Side-chain substitutions in a minibinder against a DUF721 domain-containing protein

The target was a DUF721 domain-containing protein from Burkholderiales, and the sequence shown may be just one domain of it.

Target sequence: MIPLEQAVRASTVLSAITQRVAQSQQLLQLTLPLLPPTLRDQVAAGPLDDGVWCVLVNNPAASSKLRQLAPTLLQALQSSGQPVASLRIKVRQHAAG

Starting design: SELERLLRLLEENSPESRREFKRMIKELFAGQPEKQRRFMAIIEKNPGDEAWEMLAEQLKAIMDEEAKNAQ

In silico complex, binder last:
Amino acid sequence: MIPLEQAVRASTVLSAITQRVAQSQQLLQLTLPLLPPTLRDQVAAGPLDDGVWCVLVNNPAASSKLRQLAPTLLQALQSSGQPVASLRIKVRQHAAG
Amino acid sequence: SELERLLRLLEENSPESRREFKRMIKELFAGQPEKQRRFMAIIEKNPGDEAWEMLAEQLKAIMDEEAKNAQ
Repeated sequence: MIPLEQAVRASTVLSAITQRVAQSQQLLQLTLPLLPPTLRDQVAAGPLDDGVWCVLVNNPAASSKLRQLAPTLLQALQSSGQPVASLRIKVRQHAAG
Repeated sequence: SELERLLRLLEENSPESRREFKRMIKELFAGQPEKQRRFMAIIEKNPGDEAWEMLAEQLKAIMDEEAKNAQ
């Protein structure tokens, strides 16, 4: 059994994760219509930290395509009132299998 | 710490690790059912392994922030 004080401390971090994940998923949903259909299956929501939104991609080709679209995506997100200052792209560790 | 244990479970990413992770979440959110429900929705709304990878990335990001702030 975890003491209440330790549970509150950990749950505060976990609640922050809930909020960051929900917002990151919303950001992804807002960008999907702007992506080519073949790219949509190759991206996932990543961390959102202090205005830097990380988008996870399956491979370097998807990364390159997404990087070309990043200014357009960022403008669309900011026009929607989202607190995103920049986009970071990270290639996922999992290879397609 | 509890957060380190949670991250280890996310990185193991086995059926047993996922069950243990959910068990810890219920305990950590004892008395906070709304927050528990919102957190668990992450796993339920996202198909397959994607939710678990997302949780691992988010937890790593916050733990990295804490390490920087401890300087």

The starting design was a 71-residue minibinder with four helices. Its L3, L6, I25, L28, F29, F39, I42, L59 and I62 formed a hydrophobic surface against the target's helical stretch from A7 to V21. Its fourth helix also reached the target's strands and made salt bridges with target R20, K90 and R92. All structures and effects on binding described here were computed, and none has been checked by experiment.

1. E2M ranked about level with the starting design, which was kept. In the binder's first helix, glutamate had rested against target I2, whereas methionine lay against target A10. Trading one small nonpolar contact for another apparently made little difference.

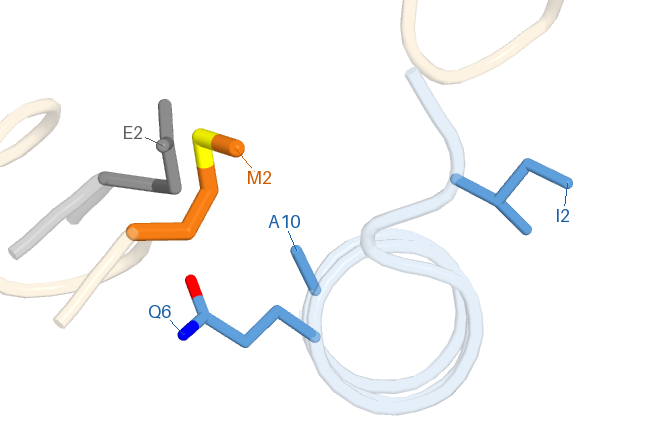
E2M near target I2, Q6 and A10, with the old side chain in gray, the new one in orange and target residues in blue. Throughout, dashed lines are the polar contacts of just the one model drawn; a bond that most other predictions lack is treated as absent in the text.

2. N46Q also left the ranking essentially unchanged and was set aside. This loop asparagine had hydrogen-bonded to target Q25, which the longer glutamine only grazed, and binder Q58 lost contact with target V21. The hydrogen bond therefore seemed dispensable.

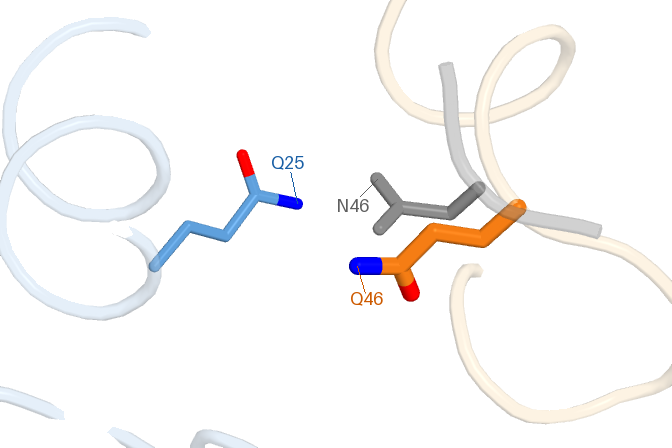
N46Q beside target Q25.

3. With A61L, the design again ranked alongside the start and was not adopted. Alanine in the fourth helix had hardly reached target P47, and leucine closed that gap. Binder Q58 gained contact with target R20 while binder M54 left target Q25, so gains and losses may have cancelled.

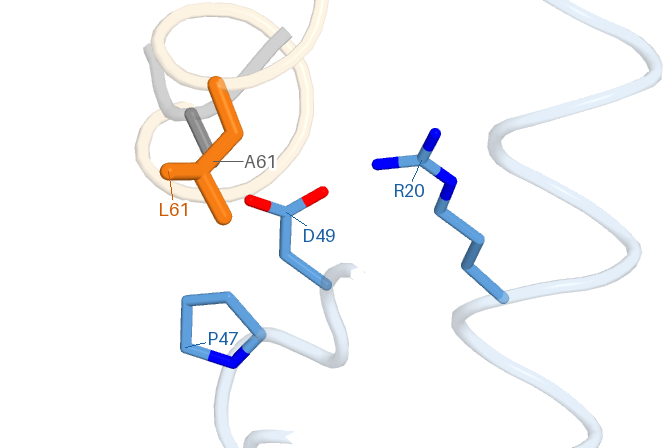
A61L with target R20, P47 and D49.

4. A61V ranked higher and became the best design so far. Valine sat against target D49, and binder Q58 gained contact with target R20 and a hydrogen bond to the backbone of target L48, although contacts with target Q25 and V21 were lost. Since leucine had not helped, a compact branched side chain may have let the fourth helix settle better here.

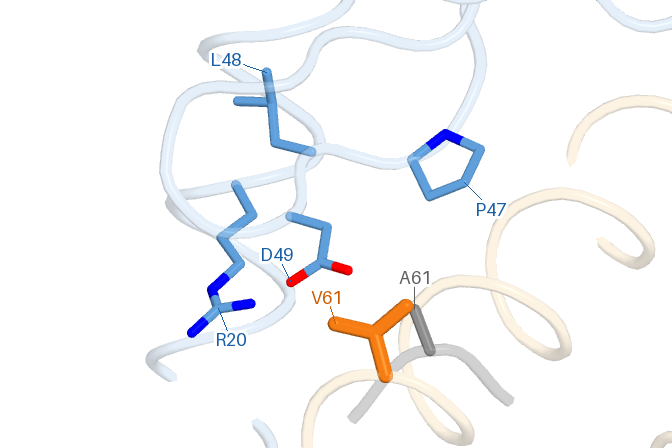
A61V with target R20, P47, L48 and D49.

5. E27M with L28V ranked about the same as the A61V design, so neither was retained. In the second helix, methionine gave up the glutamate's contact with target I2. Valine held on to target A10 and L14 and exchanged A7 for S11, suggesting that this patch could accept a smaller hydrophobic residue.

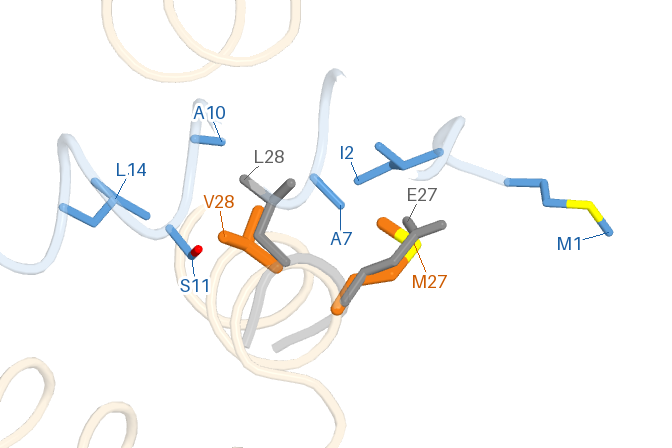
E27M and L28V with target I2, A7, A10, S11 and L14.

6. The pair I42R and E65D ranked lower and was discarded. Arginine in the third helix kept the contact with target V21 and added A22, but brought a charge to a nonpolar spot. The shorter aspartate at binder position 65 lost the salt bridge to target R20 while staying near the like-charged target D49. Binder N46 also lost its hydrogen bond. Either substitution could have been responsible.

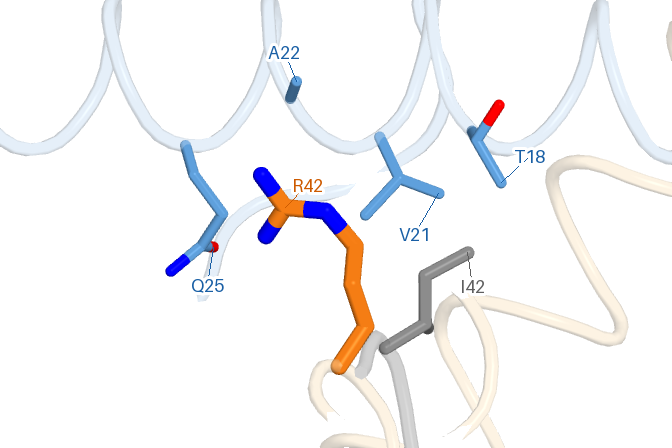
I42R with target T18, V21, A22 and Q25.

7. E53D ranked far higher and was carried forward together with A61V. In the best design so far, this fourth-helix glutamate had only hydrogen-bonded to target H94. Aspartate nestled against target R92 and H94, formed a salt bridge with the arginine, and hydrogen-bonded to both the side chain and backbone of the histidine. Binder E11 and N13 also engaged target H94, while the contacts of binder M54 with target V21 and binder Q58 with target L48 disappeared. Holding the same charge one carbon closer to the helix probably let the target's C-terminal loop draw in against the binder.

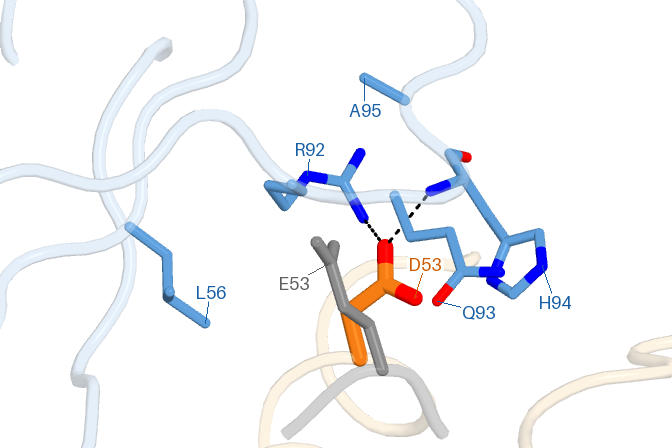
E53D with target L56, R92, Q93, H94 and A95.

8. Combining D53Y and E57W gave a design that ranked far lower, and both were dropped. Tyrosine touched target L56 but made none of the aspartate's interactions with target R92 and H94, and binder E11 and N13 let go of the histidine too. Tryptophan stayed against target P47 and K90 without the glutamate's salt bridge. Aromatic bulk seemed a poor replacement for acids on this basic surface, though the two effects could not be separated.

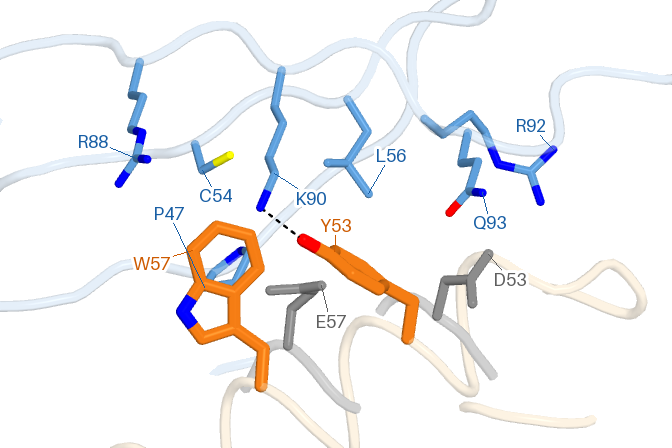
D53Y and E57W with target P47, L56, K90 and R92.

9. F39L ranked far below the best design so far and was not kept. The third-helix phenylalanine had covered target L14 and I17, while leucine merely brushed target L14 and T18. Binder L28 lost target L14 as well, and binder E11 and N13 lost target H94. The large ring probably filled a space that helped seat the whole binder.

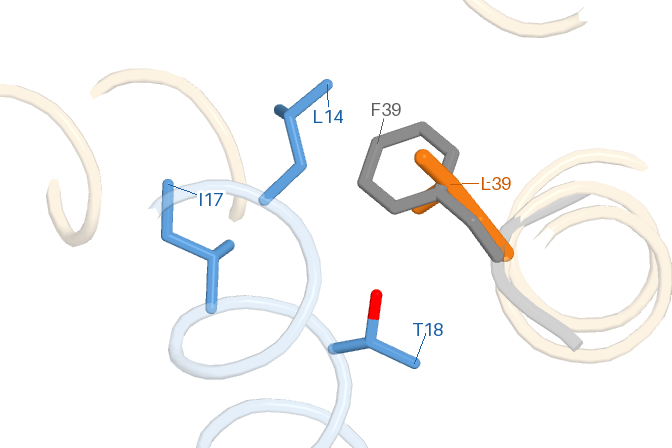
F39L with target L14, I17 and T18.

10. E2D made no real difference to the ranking and was left behind. Aspartate lost the contact with target I2 and only skimmed target Q6, A7 and A10. Binder E27 and E50 also parted from target I2 and R92, respectively, which suggested that these contacts contributed little.

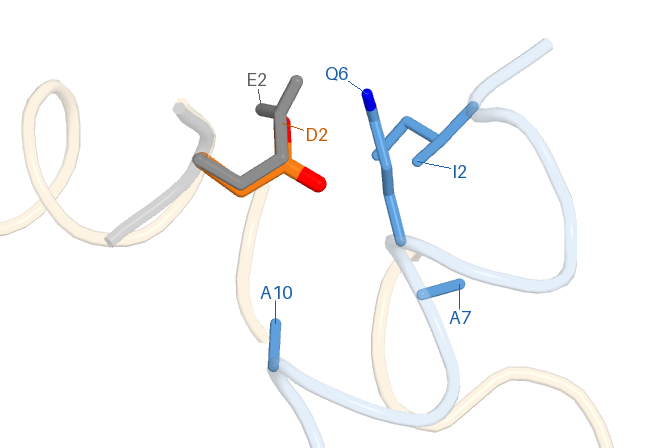
E2D with target I2, Q6, A7 and A10.

11. F29Y together with R38W ranked far lower, and the pair was discarded. Binder F29 had lain against target S11 and L14, and binder R38 had been just within reach of target T18. The new complex could not be placed reliably, so its contacts offered no explanation. A buried hydroxyl or the bulk of tryptophan might have interfered.

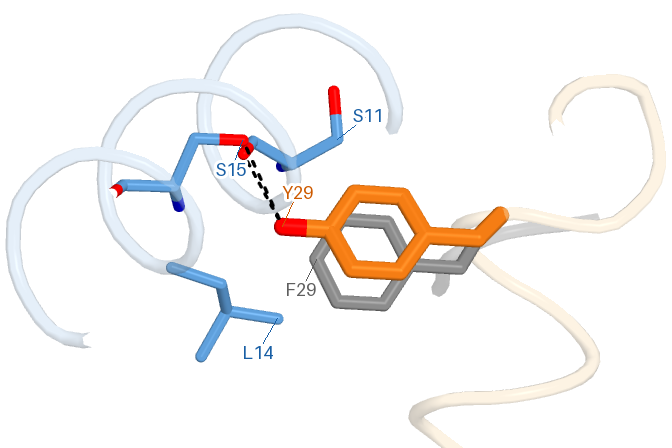
F29Y with target S11, L14 and S15.

12. E2Y and E66N together ranked far lower and were not adopted. Tyrosine kept target I2 and added A10, but the neutral asparagine in the fourth helix lost the glutamate's salt bridge to target R9. Binder D53 also lost its hydrogen bond to the backbone of target H94. The missing polar interactions were a plausible cause, although the tyrosine could not be ruled out.

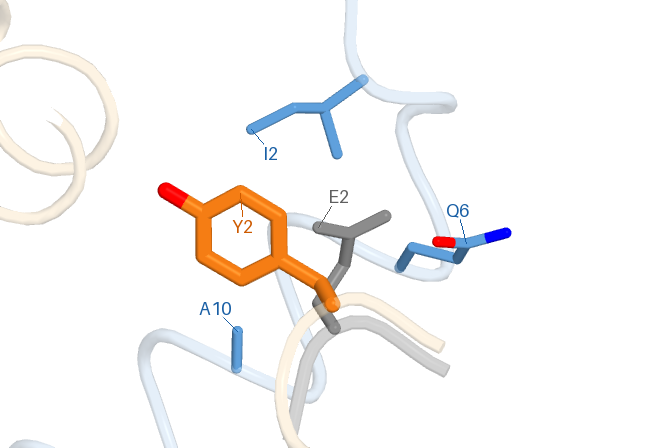
E2Y with target I2, Q6 and A10.

13. For L28F the ranking held steady, and leucine stayed. Phenylalanine preserved the contacts with target I2, A10 and L14 and lost A7. The patch appeared to have room for a ring without rewarding it.

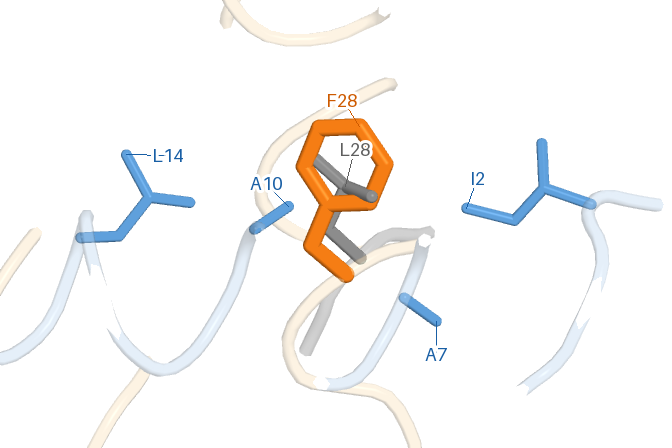
L28F with target I2, A7, A10 and L14.

14. The binder substitution D49H ranked far lower and was dropped. This fourth-helix aspartate had only lightly touched target R92 and H94, and histidine made no lasting contact with the target. Binder E11 and N13 lost target H94, and binder D53 lost its bond to that residue's backbone. Despite its slight direct contact, the aspartate may have helped hold the loop through its negative charge or small size.

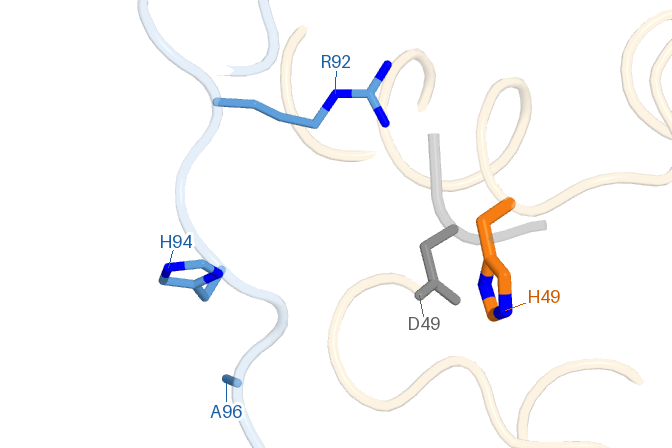
Binder D49H with target R92, H94 and A96.

15. Q58N with K60Q ranked about even with the best design so far, which stood. In the fourth helix, the shorter asparagine retained target I17 and P47 but no longer reached R20 or V21. Glutamine removed a positive charge near target K90, and that relief may have offset the lost packing.

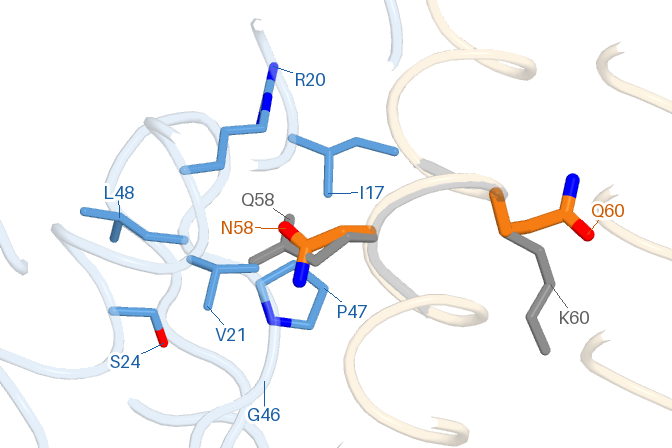
Q58N and K60Q with target I17, R20, V21 and P47.

16. E2M combined with L28I ranked higher, and both joined A61V and E53D. Methionine spread across target I2, Q6 and A10, where glutamate had touched only I2. Isoleucine kept target A10 and L14 and traded I2 and A7 for S11, while binder L6 lost target L14. The two side chains may have shared this patch more effectively. E2M alone had been neutral in the starting design, but L28I was never tried alone, so the gain could not be assigned to either.

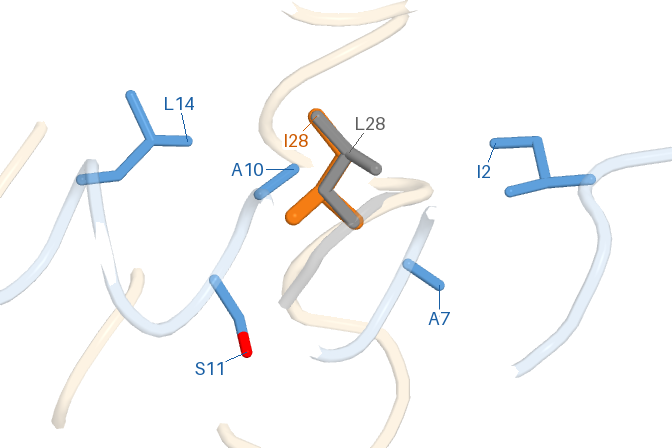
L28I with target I2, A7, A10, S11 and L14.

17. M54I ranked much the same as that design and was not taken up. Isoleucine in the fourth helix touched target A44 just as methionine had. Binder E11 gained a backbone hydrogen bond to target Q93 and binder N46 lost its bond to target Q25, with no evident net benefit.

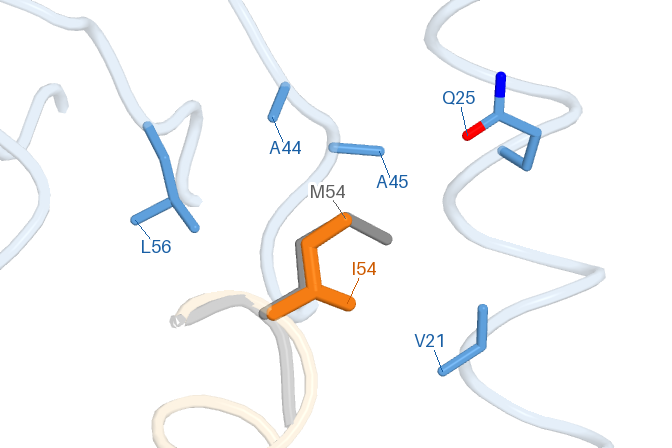
M54I with target V21, Q25, A44, A45 and L56.

18. N13L paired with E65F ranked far lower and was discarded. Leucine in the binder's loop still touched target H94, but phenylalanine lost the salt bridge to target R20 and found no stable partner. Binder E11 lost its bond to target H94, and binder D53 its packing against target R92. As in design 6, replacing E65 accompanied a drop, but again a second substitution could have contributed.

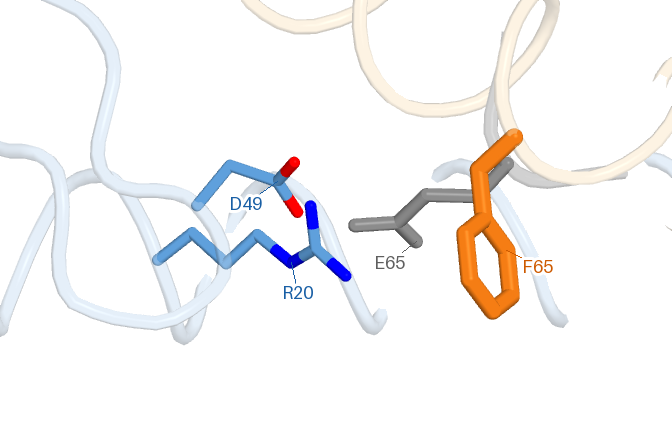
E65F with target R20 and D49.

The best design overall was design 16, carrying E2M, L28I, E53D and A61V. It ranked far higher than the start and had a confidently predicted interface.

Final design: SMLERLLRLLEENSPESRREFKRMIKEIFAGQPEKQRRFMAIIEKNPGDEAWDMLAEQLKVIMDEEAKNAQ

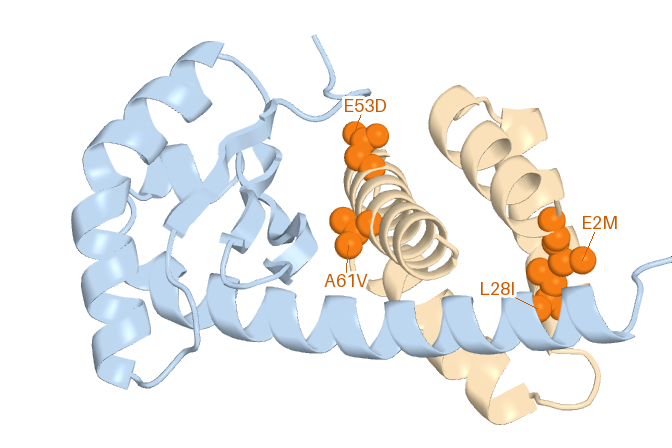
The final complex, with the target in pale blue, the binder in pale orange and the side chains that differ from the start as orange spheres.

The predictions favored a hydrophobic surface against the target's helix, especially A10, L14 and I17. Binder F39 was the clearest requirement there, since leucine could not stand in for it. Binder position 28 tolerated several hydrophobic shapes, with isoleucine alongside M2 the best combination tried. Near target P47 and D49, valine at binder position 61 did better than alanine or leucine.

Around that surface, the predictions favored acids facing the target's basic residues. The strongest evidence was for the short aspartates at binder positions 53 and 49, next to target R92 and H94. Binder E57, E65 and E66, paired with target K90, R20 and R9, also looked worth keeping, although each was changed only alongside another residue. The changes to avoid were shrinking binder F39, combining F29Y with R38W, and replacing those acids with aromatic or neutral side chains.